# A nanobody against a Bacteroidota RNA-binding protein

Target, an RNA-binding protein from Bacteroidota (possibly a single domain of it): MRRSNTQSLSEVLKQYIEENRMERKLKEVDIVQGWENLLGKTIARYTRNIYIRNRILYVEITSAVVKNELFLMREEICRRINENAGDEMITRIVFK

Starting nanobody, numbered sequentially like the target: EVQLVESGGGLVQAGGSLRLSCVASGINFKYSILAWYRQPPGNERDWVATILSRYIDYADSVKGRFTVSRDNAKNTLYLQMNSLEPEDTATYYCWDHFHLIWGQGTLVTVSS

This is the structural model for those sequences.
Amino acid sequence: MRRSNTQSLSEVLKQYIEENRMERKLKEVDIVQGWENLLGKTIARYTRNIYIRNRILYVEITSAVVKNELFLMREEICRRINENAGDEMITRIVFK
Amino acid sequence: EVQLVESGGGLVQAGGSLRLSCVASGINFKYSILAWYRQPPGNERDWVATILSRYIDYADSVKGRFTVSRDNAKNTLYLQMNSLEPEDTATYYCWDHFHLIWGQGTLVTVSS
């Protein structure tokens, strides 16, 4: 029996898992980098740090007024982020 | 179906005032990030103001002369423009960040 351009079942599953991990990592980068495009320059101006950890989007906002306004909108923002990504990438947003 | 419709544009003399309206339908108006933009003839669209629920940010060029307000019961965003100058001549648009949609625009012409 000859293998040419063929992977074992174990190798196929391992490659599939790794590709899925990479795809999710790329989508996370897109979410972080796309924050300004989604919410606009006014919000981006007050955003000091933004990252995803354990499916939670953490956003550091330097204005207490803007932070409170975004907190009120957090469910809609979360929904729009996932819709734009085409996947349930985050489960909630934490403003700090 | 999401739609934004601007109105209230027209011809006004320098120093005059004008109020623009943007009626929104098909959106969660209270929890949207909305904005006013304007496009002077032959130029790119310029940011005028952004409104969150209660927070409003203005471009420096209009601060003190323009006031944004809204009526959540009517799903309407307003732009009150005072002390108009010829440089304010433009087509004015409202924008919804969450739905990525523009209105048709309303033309404001300020004569010298």

All structures and effects on binding described here were computed, and none was measured.

## CDR2

The first round made the substitution R54I in the nanobody's CDR2, and the variant ranked about level with the starting design. Neither could be placed reliably on the target, so no contacts were available to interpret the exchange of a positive charge for a branched hydrocarbon. The starting design remained the incumbent, the best design so far.

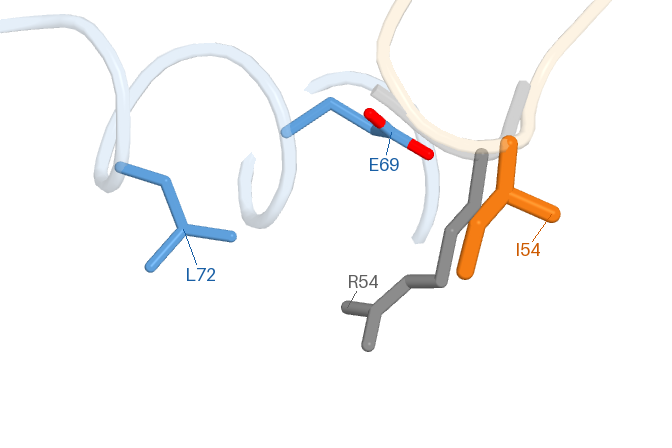
R54I near target E69 and L72, with the old side chain in gray, the new one in orange and target residues in blue. Dashes in these pictures mark polar contacts in a single prediction; the text counts only contacts that most of the models share.

Next door, Y55V ranked lower and was dropped. Valine gave up the tyrosine's ring and hydroxyl, but with the binding mode still uncertain, the decline could not be traced to a contact.

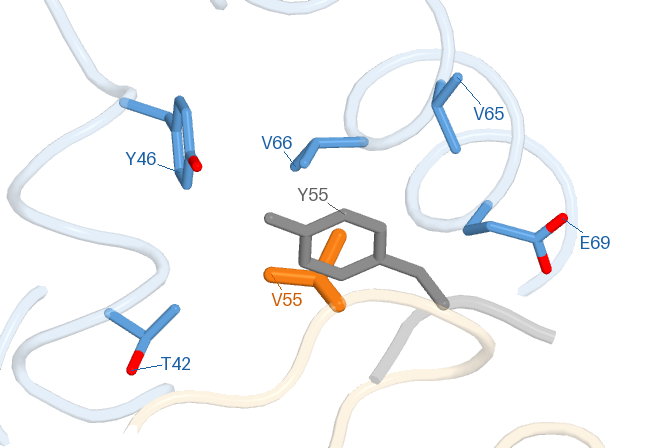
Y55V with target T42, Y46, V65, V66 and E69.

D57E, also in CDR2, was predicted to boost binding and became the incumbent. The model now settled on a pose, in which E57 formed a salt bridge with target R45 and a hydrogen bond with target Y46. Glutamate has the same charge as aspartate and is one methylene longer, so the gain plausibly came from reaching these helical residues.

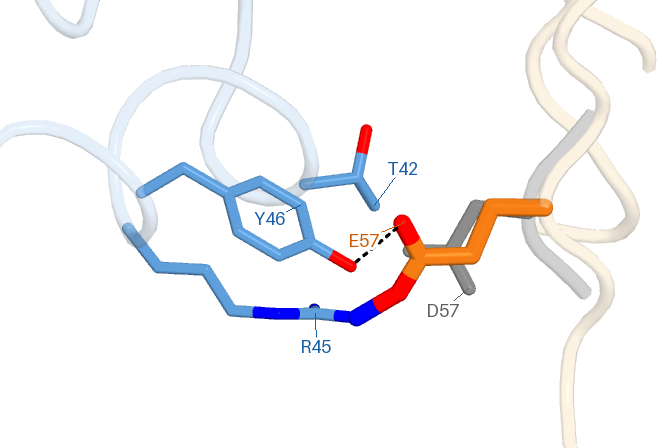
D57E with target T42, R45 and Y46.

The pair L52R and Y55F ranked far lower. In the incumbent, L52 lay against target I43, E69, L70 and M73, while Y55 touched V65, V66 and E69 and hydrogen-bonded to Y46 through its side chain and E69 through its backbone. The variant had no dependable pose. A charge in a largely nonpolar site and the loss of a hydroxyl were both possible causes.

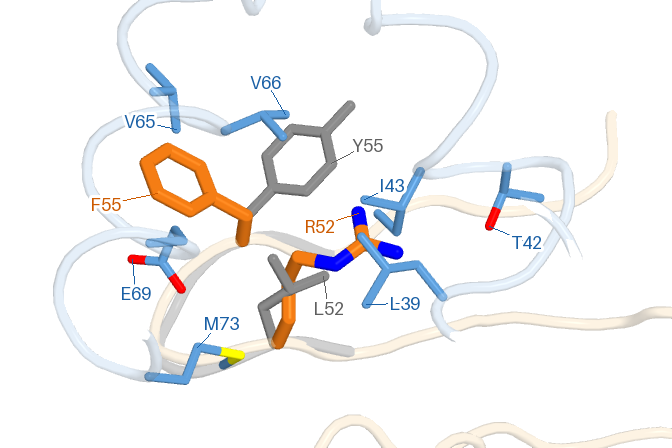
L52R and Y55F superposed on the earlier design's pose, with target L39, T42, I43, V65, V66, E69 and M73.

On its own, L52F was predicted to diminish binding sharply. The model could no longer position the nanobody with confidence. Since phenylalanine is also hydrophobic, the site among target I43, L70 and M73 seemed to select for shape, perhaps lacking room for a rigid ring.

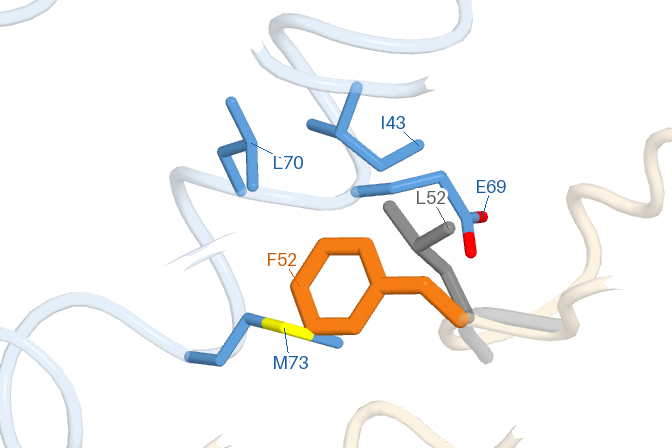
L52F overlaid on the earlier design's pose, with target I43, E69, L70 and M73.

## Where CDR1 and CDR2 meet the target

In CDR1, I33L ranked below the incumbent. Isoleucine had touched target L39 and M73, whereas leucine kept only L39. Binder Y31 also lost target M73, binder L52 lost target L70, and the backbone of binder Y55 lost its bond to target E69. Moving a single branch point apparently loosened the fit of both loops.

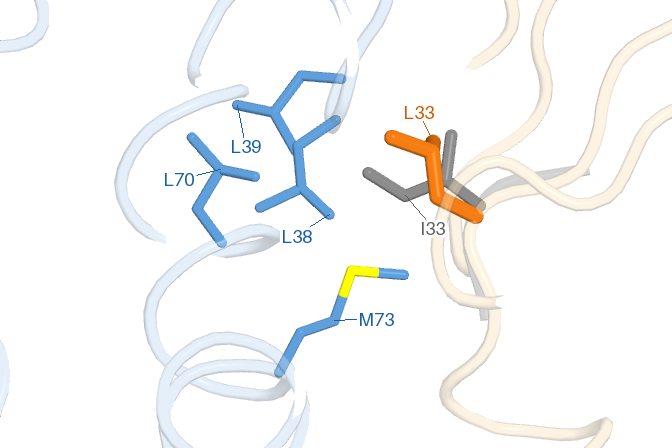
I33L with target L38, L39, L70 and M73.

A large fall in rank followed L52Q. The leucine's nonpolar contacts gave way to an uncertain pose. Glutamine is of broadly similar size, but its amide is costly to bury without partners. Taken with the phenylalanine result, this suggested that the site preferred a side chain both compact and aliphatic.

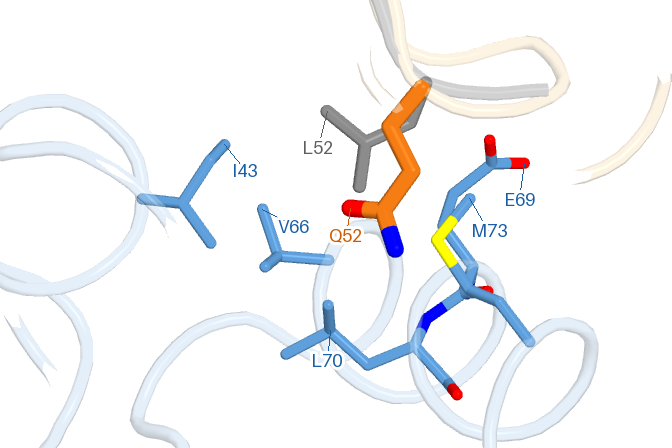
L52Q overlaid on the earlier design's pose, with target I43, V66, E69, L70 and M73.

The CDR1 substitution Y31K was predicted to diminish binding. The tyrosine had rested on target L72 and M73, and with lysine no reliable pose emerged. In this design, a flexible, charged chain was probably a poorer cover for those residues than a flat ring.

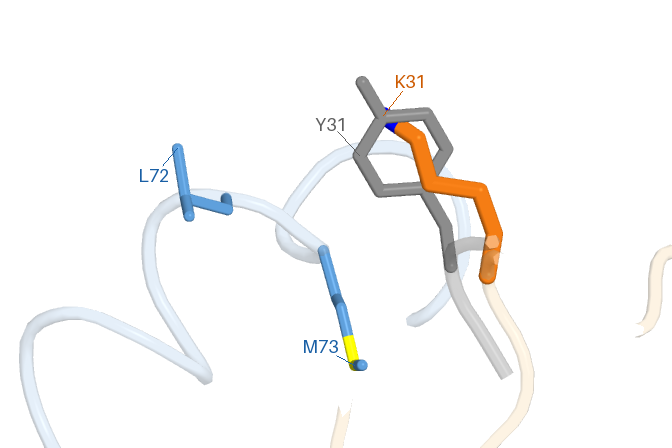
Y31K with target L72 and M73.

Combining Y31F with E57K sent the design far down the ranking. Its placement became uncertain. Phenylalanine retained the ring that had met target L72 and M73, while lysine reversed the charge facing target R45. Repulsion was a reasonable suspect, although the round did not separate the two substitutions.

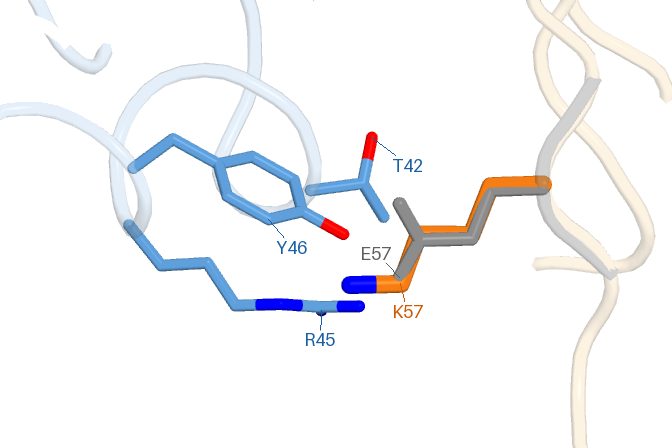
E57K superposed on the earlier design's pose, with target T42, R45 and Y46.

## CDR3 and the neighboring loops

F98W, in CDR3, ranked lower. The phenylalanine had nestled among target L38, E76, I77 and R80, but the tryptophan variant could not be docked convincingly. The larger indole may have fitted this site poorly despite being aromatic.

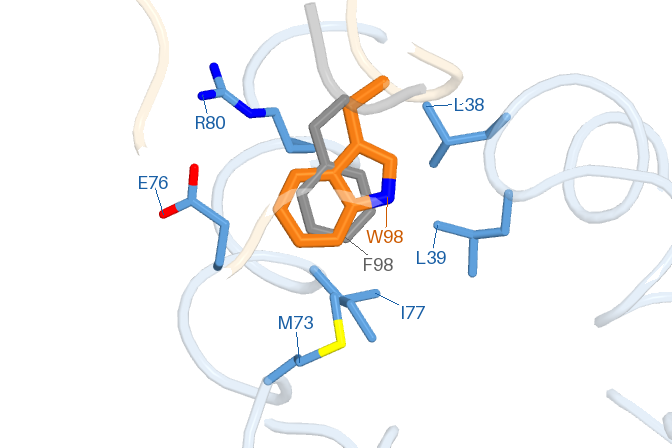
F98W with target L38, L39, M73, E76, I77 and R80.

Together, E57F and F98D were predicted to diminish binding greatly. No trustworthy pose remained. One substitution removed the carboxylate paired with target R45 and Y46, and the other replaced a ring with an acid beside target L38, I77 and E76. Either could have accounted for the loss.

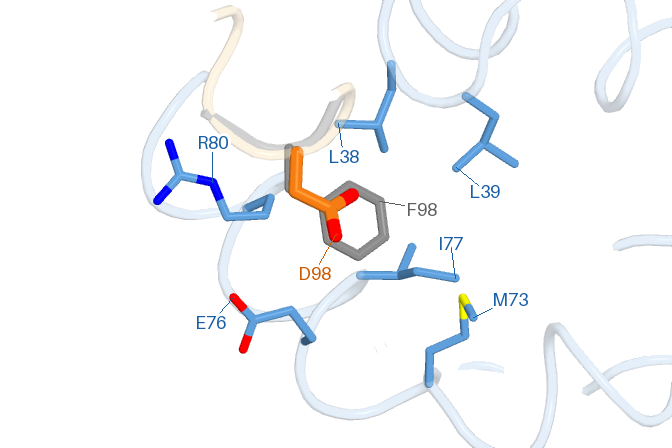
F98D overlaid on the earlier design's pose, with target L38, L39, M73, E76, I77 and R80.

S53N in CDR2 and L100Q in CDR3 jointly ranked higher, and both were carried forward with E57. S53 had bonded to target E69 through its backbone, whereas N53 lay against E69 and bonded through its side chain. L100 had only grazed target N37, but Q100 hydrogen-bonded to that residue's backbone. Binder H97 gained contact with target G40, while binder R54 and Y55 lost their backbone bonds to E69, and Y55 its packing there. Amides appeared to suit these polar partners, though neither substitution could be credited alone.

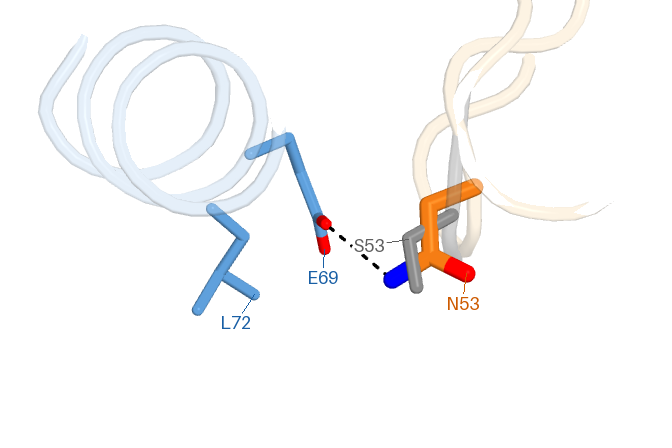
S53N with target E69 and L72.

Against this new incumbent, F98E ranked much lower. F98 had by now been touching target L38, L39, M73, E76, I77 and R80, with its backbone hydrogen-bonded to R80. Glutamate left the pose unresolved. Any attraction to R80 was presumably outweighed by the loss of nonpolar surface and the proximity of E76.

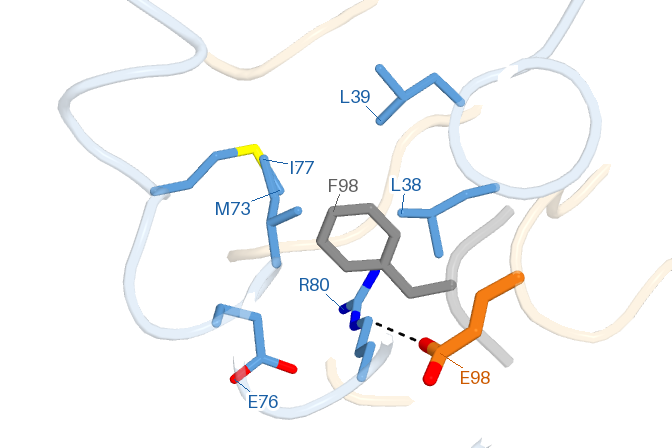
F98E with target L38, L39, M73, E76, I77 and R80.

The CDR1 pair S32N and I33Y was predicted to diminish binding steeply. Position 32 only brushed target M73, before and after. Y33 kept target L39, bonded to its backbone and reached I43, but gave up M73. In CDR3, H97 gained packing and a hydrogen bond at target L38 while losing G40, F98 lost L38, and Q100 lost its bond to N37. The bulkier tyrosine may have displaced CDR3, though its role was not isolated.

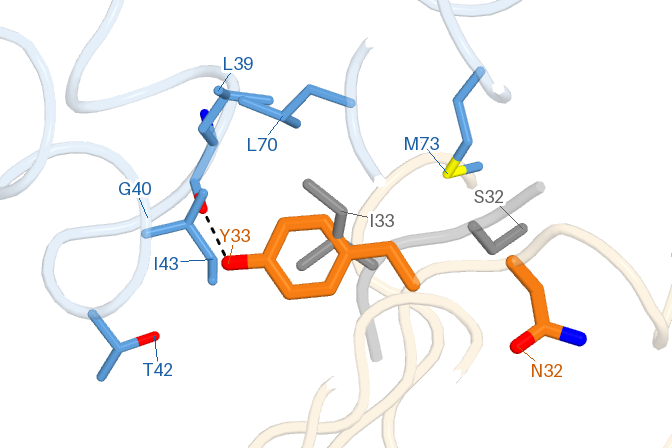
I33Y and S32N with target L39, G40, T42, I43, L70 and M73.

F98I also ranked far below the incumbent. The broad contact of the ring was replaced by an uncertain pose, even though isoleucine is hydrophobic. With tryptophan and glutamate also ranking lower, the site seemed to call for the size and flatness of a phenyl group.

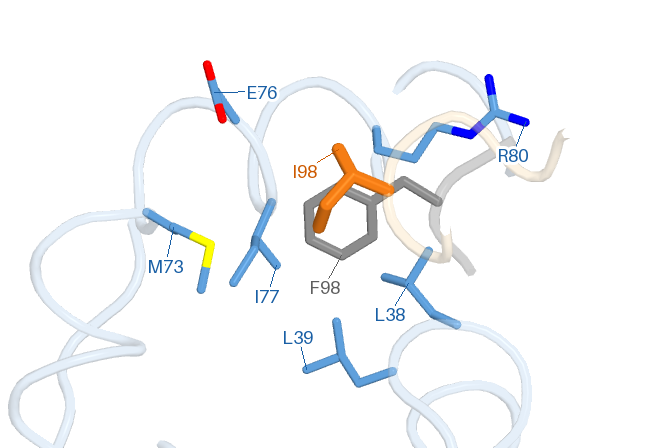
F98I with target L38, L39, M73, E76, I77 and R80.

In the adjacent position, H97Q was predicted to boost binding, and it joined the incumbent. Glutamine preserved the histidine's contacts with target L39 and G40 and added a hydrogen bond to the backbone of N37, perhaps because its flexible amide could reach farther. Binder H99 gained a bond to target R80, and binder T50 and E57 settled against target T42. These changes came at the expense of the T50 hydrogen bond to T42 and the F98 contact with target I77.

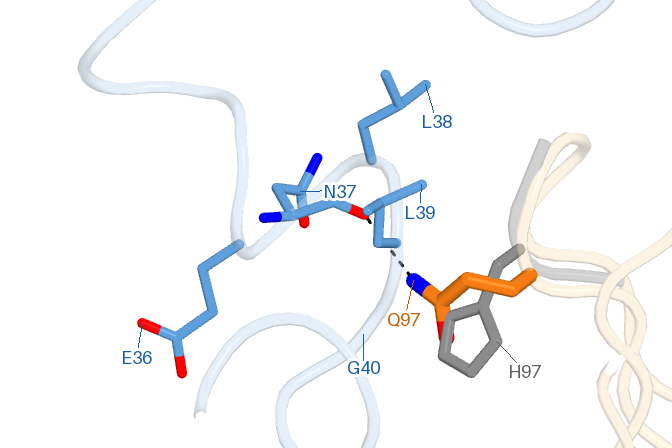
H97Q with target E36, N37, L38, L39 and G40.

## Around target T42, E76 and R80

With T50R in CDR2, the rank dropped a long way. Arginine still touched target T42 and I43, as threonine had, and binder N28 gained a hydrogen bond to target E76. However, framework W47 lost target T42, and binder Y55 lost target I43. The long, charged side chain may have crowded its neighbors, but the contacts only partly explained so large a decline.

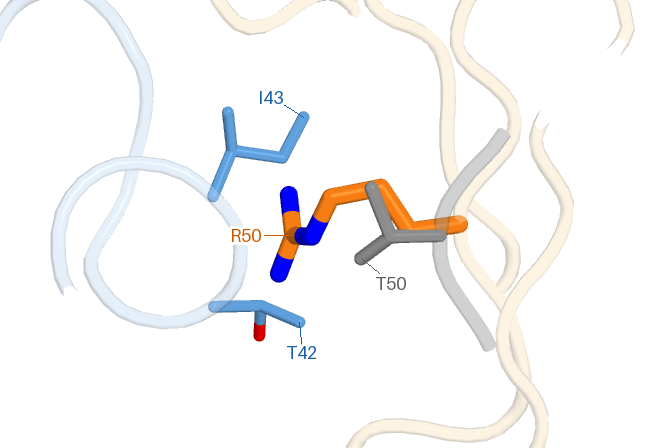
T50R with target T42 and I43.

Y31K, paired this time with H99R in CDR3, left the rank essentially unchanged, and the incumbent stayed. K31 kept the tyrosine's contact with target E76 but lost L72 and M73. R99 still lay against target R80, with a like charge in place of the histidine's hydrogen bond. Binder I33 gained target I43, binder N53 bonded to the backbone of target E69, and binder F98 lost target L38. These gains may have offset the losses, but the contacts did not clearly explain why lysine was tolerated here and not earlier.

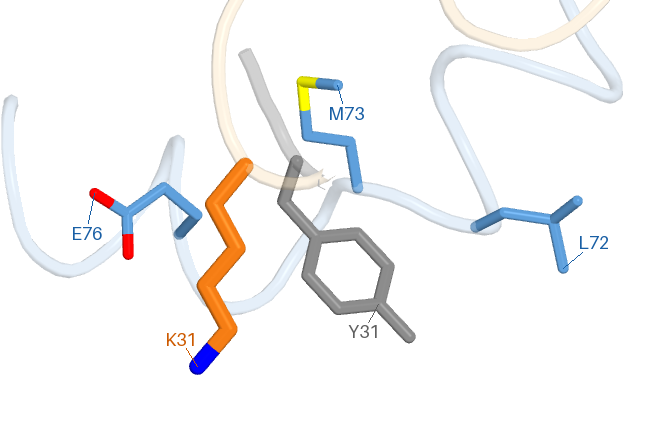
Y31K with target L72, M73 and E76.

## The interface as a whole

The best design carried S53N, D57E, H97Q and L100Q. It ranked far higher than the start and had a confidently predicted interface.

Final nanobody: EVQLVESGGGLVQAGGSLRLSCVASGINFKYSILAWYRQPPGNERDWVATILNRYIEYADSVKGRFTVSRDNAKNTLYLQMNSLEPEDTATYYCWDQFHQIWGQGTLVTVSS

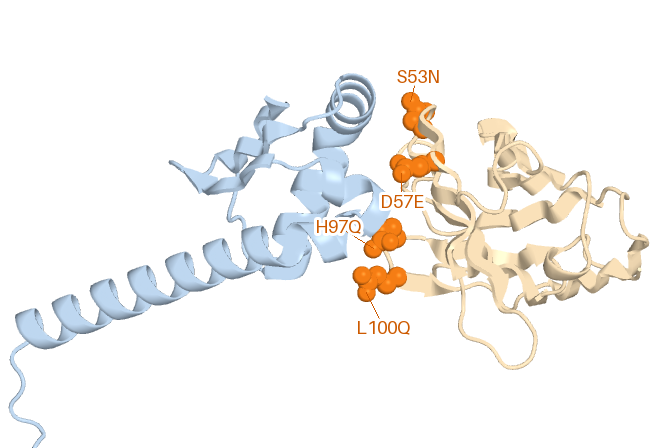
The final complex, with the target in pale blue, the nanobody in pale orange and the side chains that differ from the start as orange spheres.

The predictions favored a closely fitted nonpolar center. On the binder, that meant leucine at 52 against target I43, L70 and M73, phenylalanine at 98 among target L38, M73, E76 and R80, and isoleucine at 33 on target L39. A small threonine at 50 suited target T42 and I43. Tyrosines at 55 and 31 covered target V65 and V66, and L72 and M73, respectively, although the need for Y31 depended on context.

Around this center, the predictions favored polar side chains long enough to reach their partners: glutamate at 57 for target R45 and Y46, glutamine at 97 for the backbone of target N37, and, supported only as a pair, asparagine at 53 for target E69 and glutamine at 100 for N37. They argued against changing the shape or polarity of binder positions 33, 52 and 98, against arginine at 50 and, less directly, against giving up the acid at 57.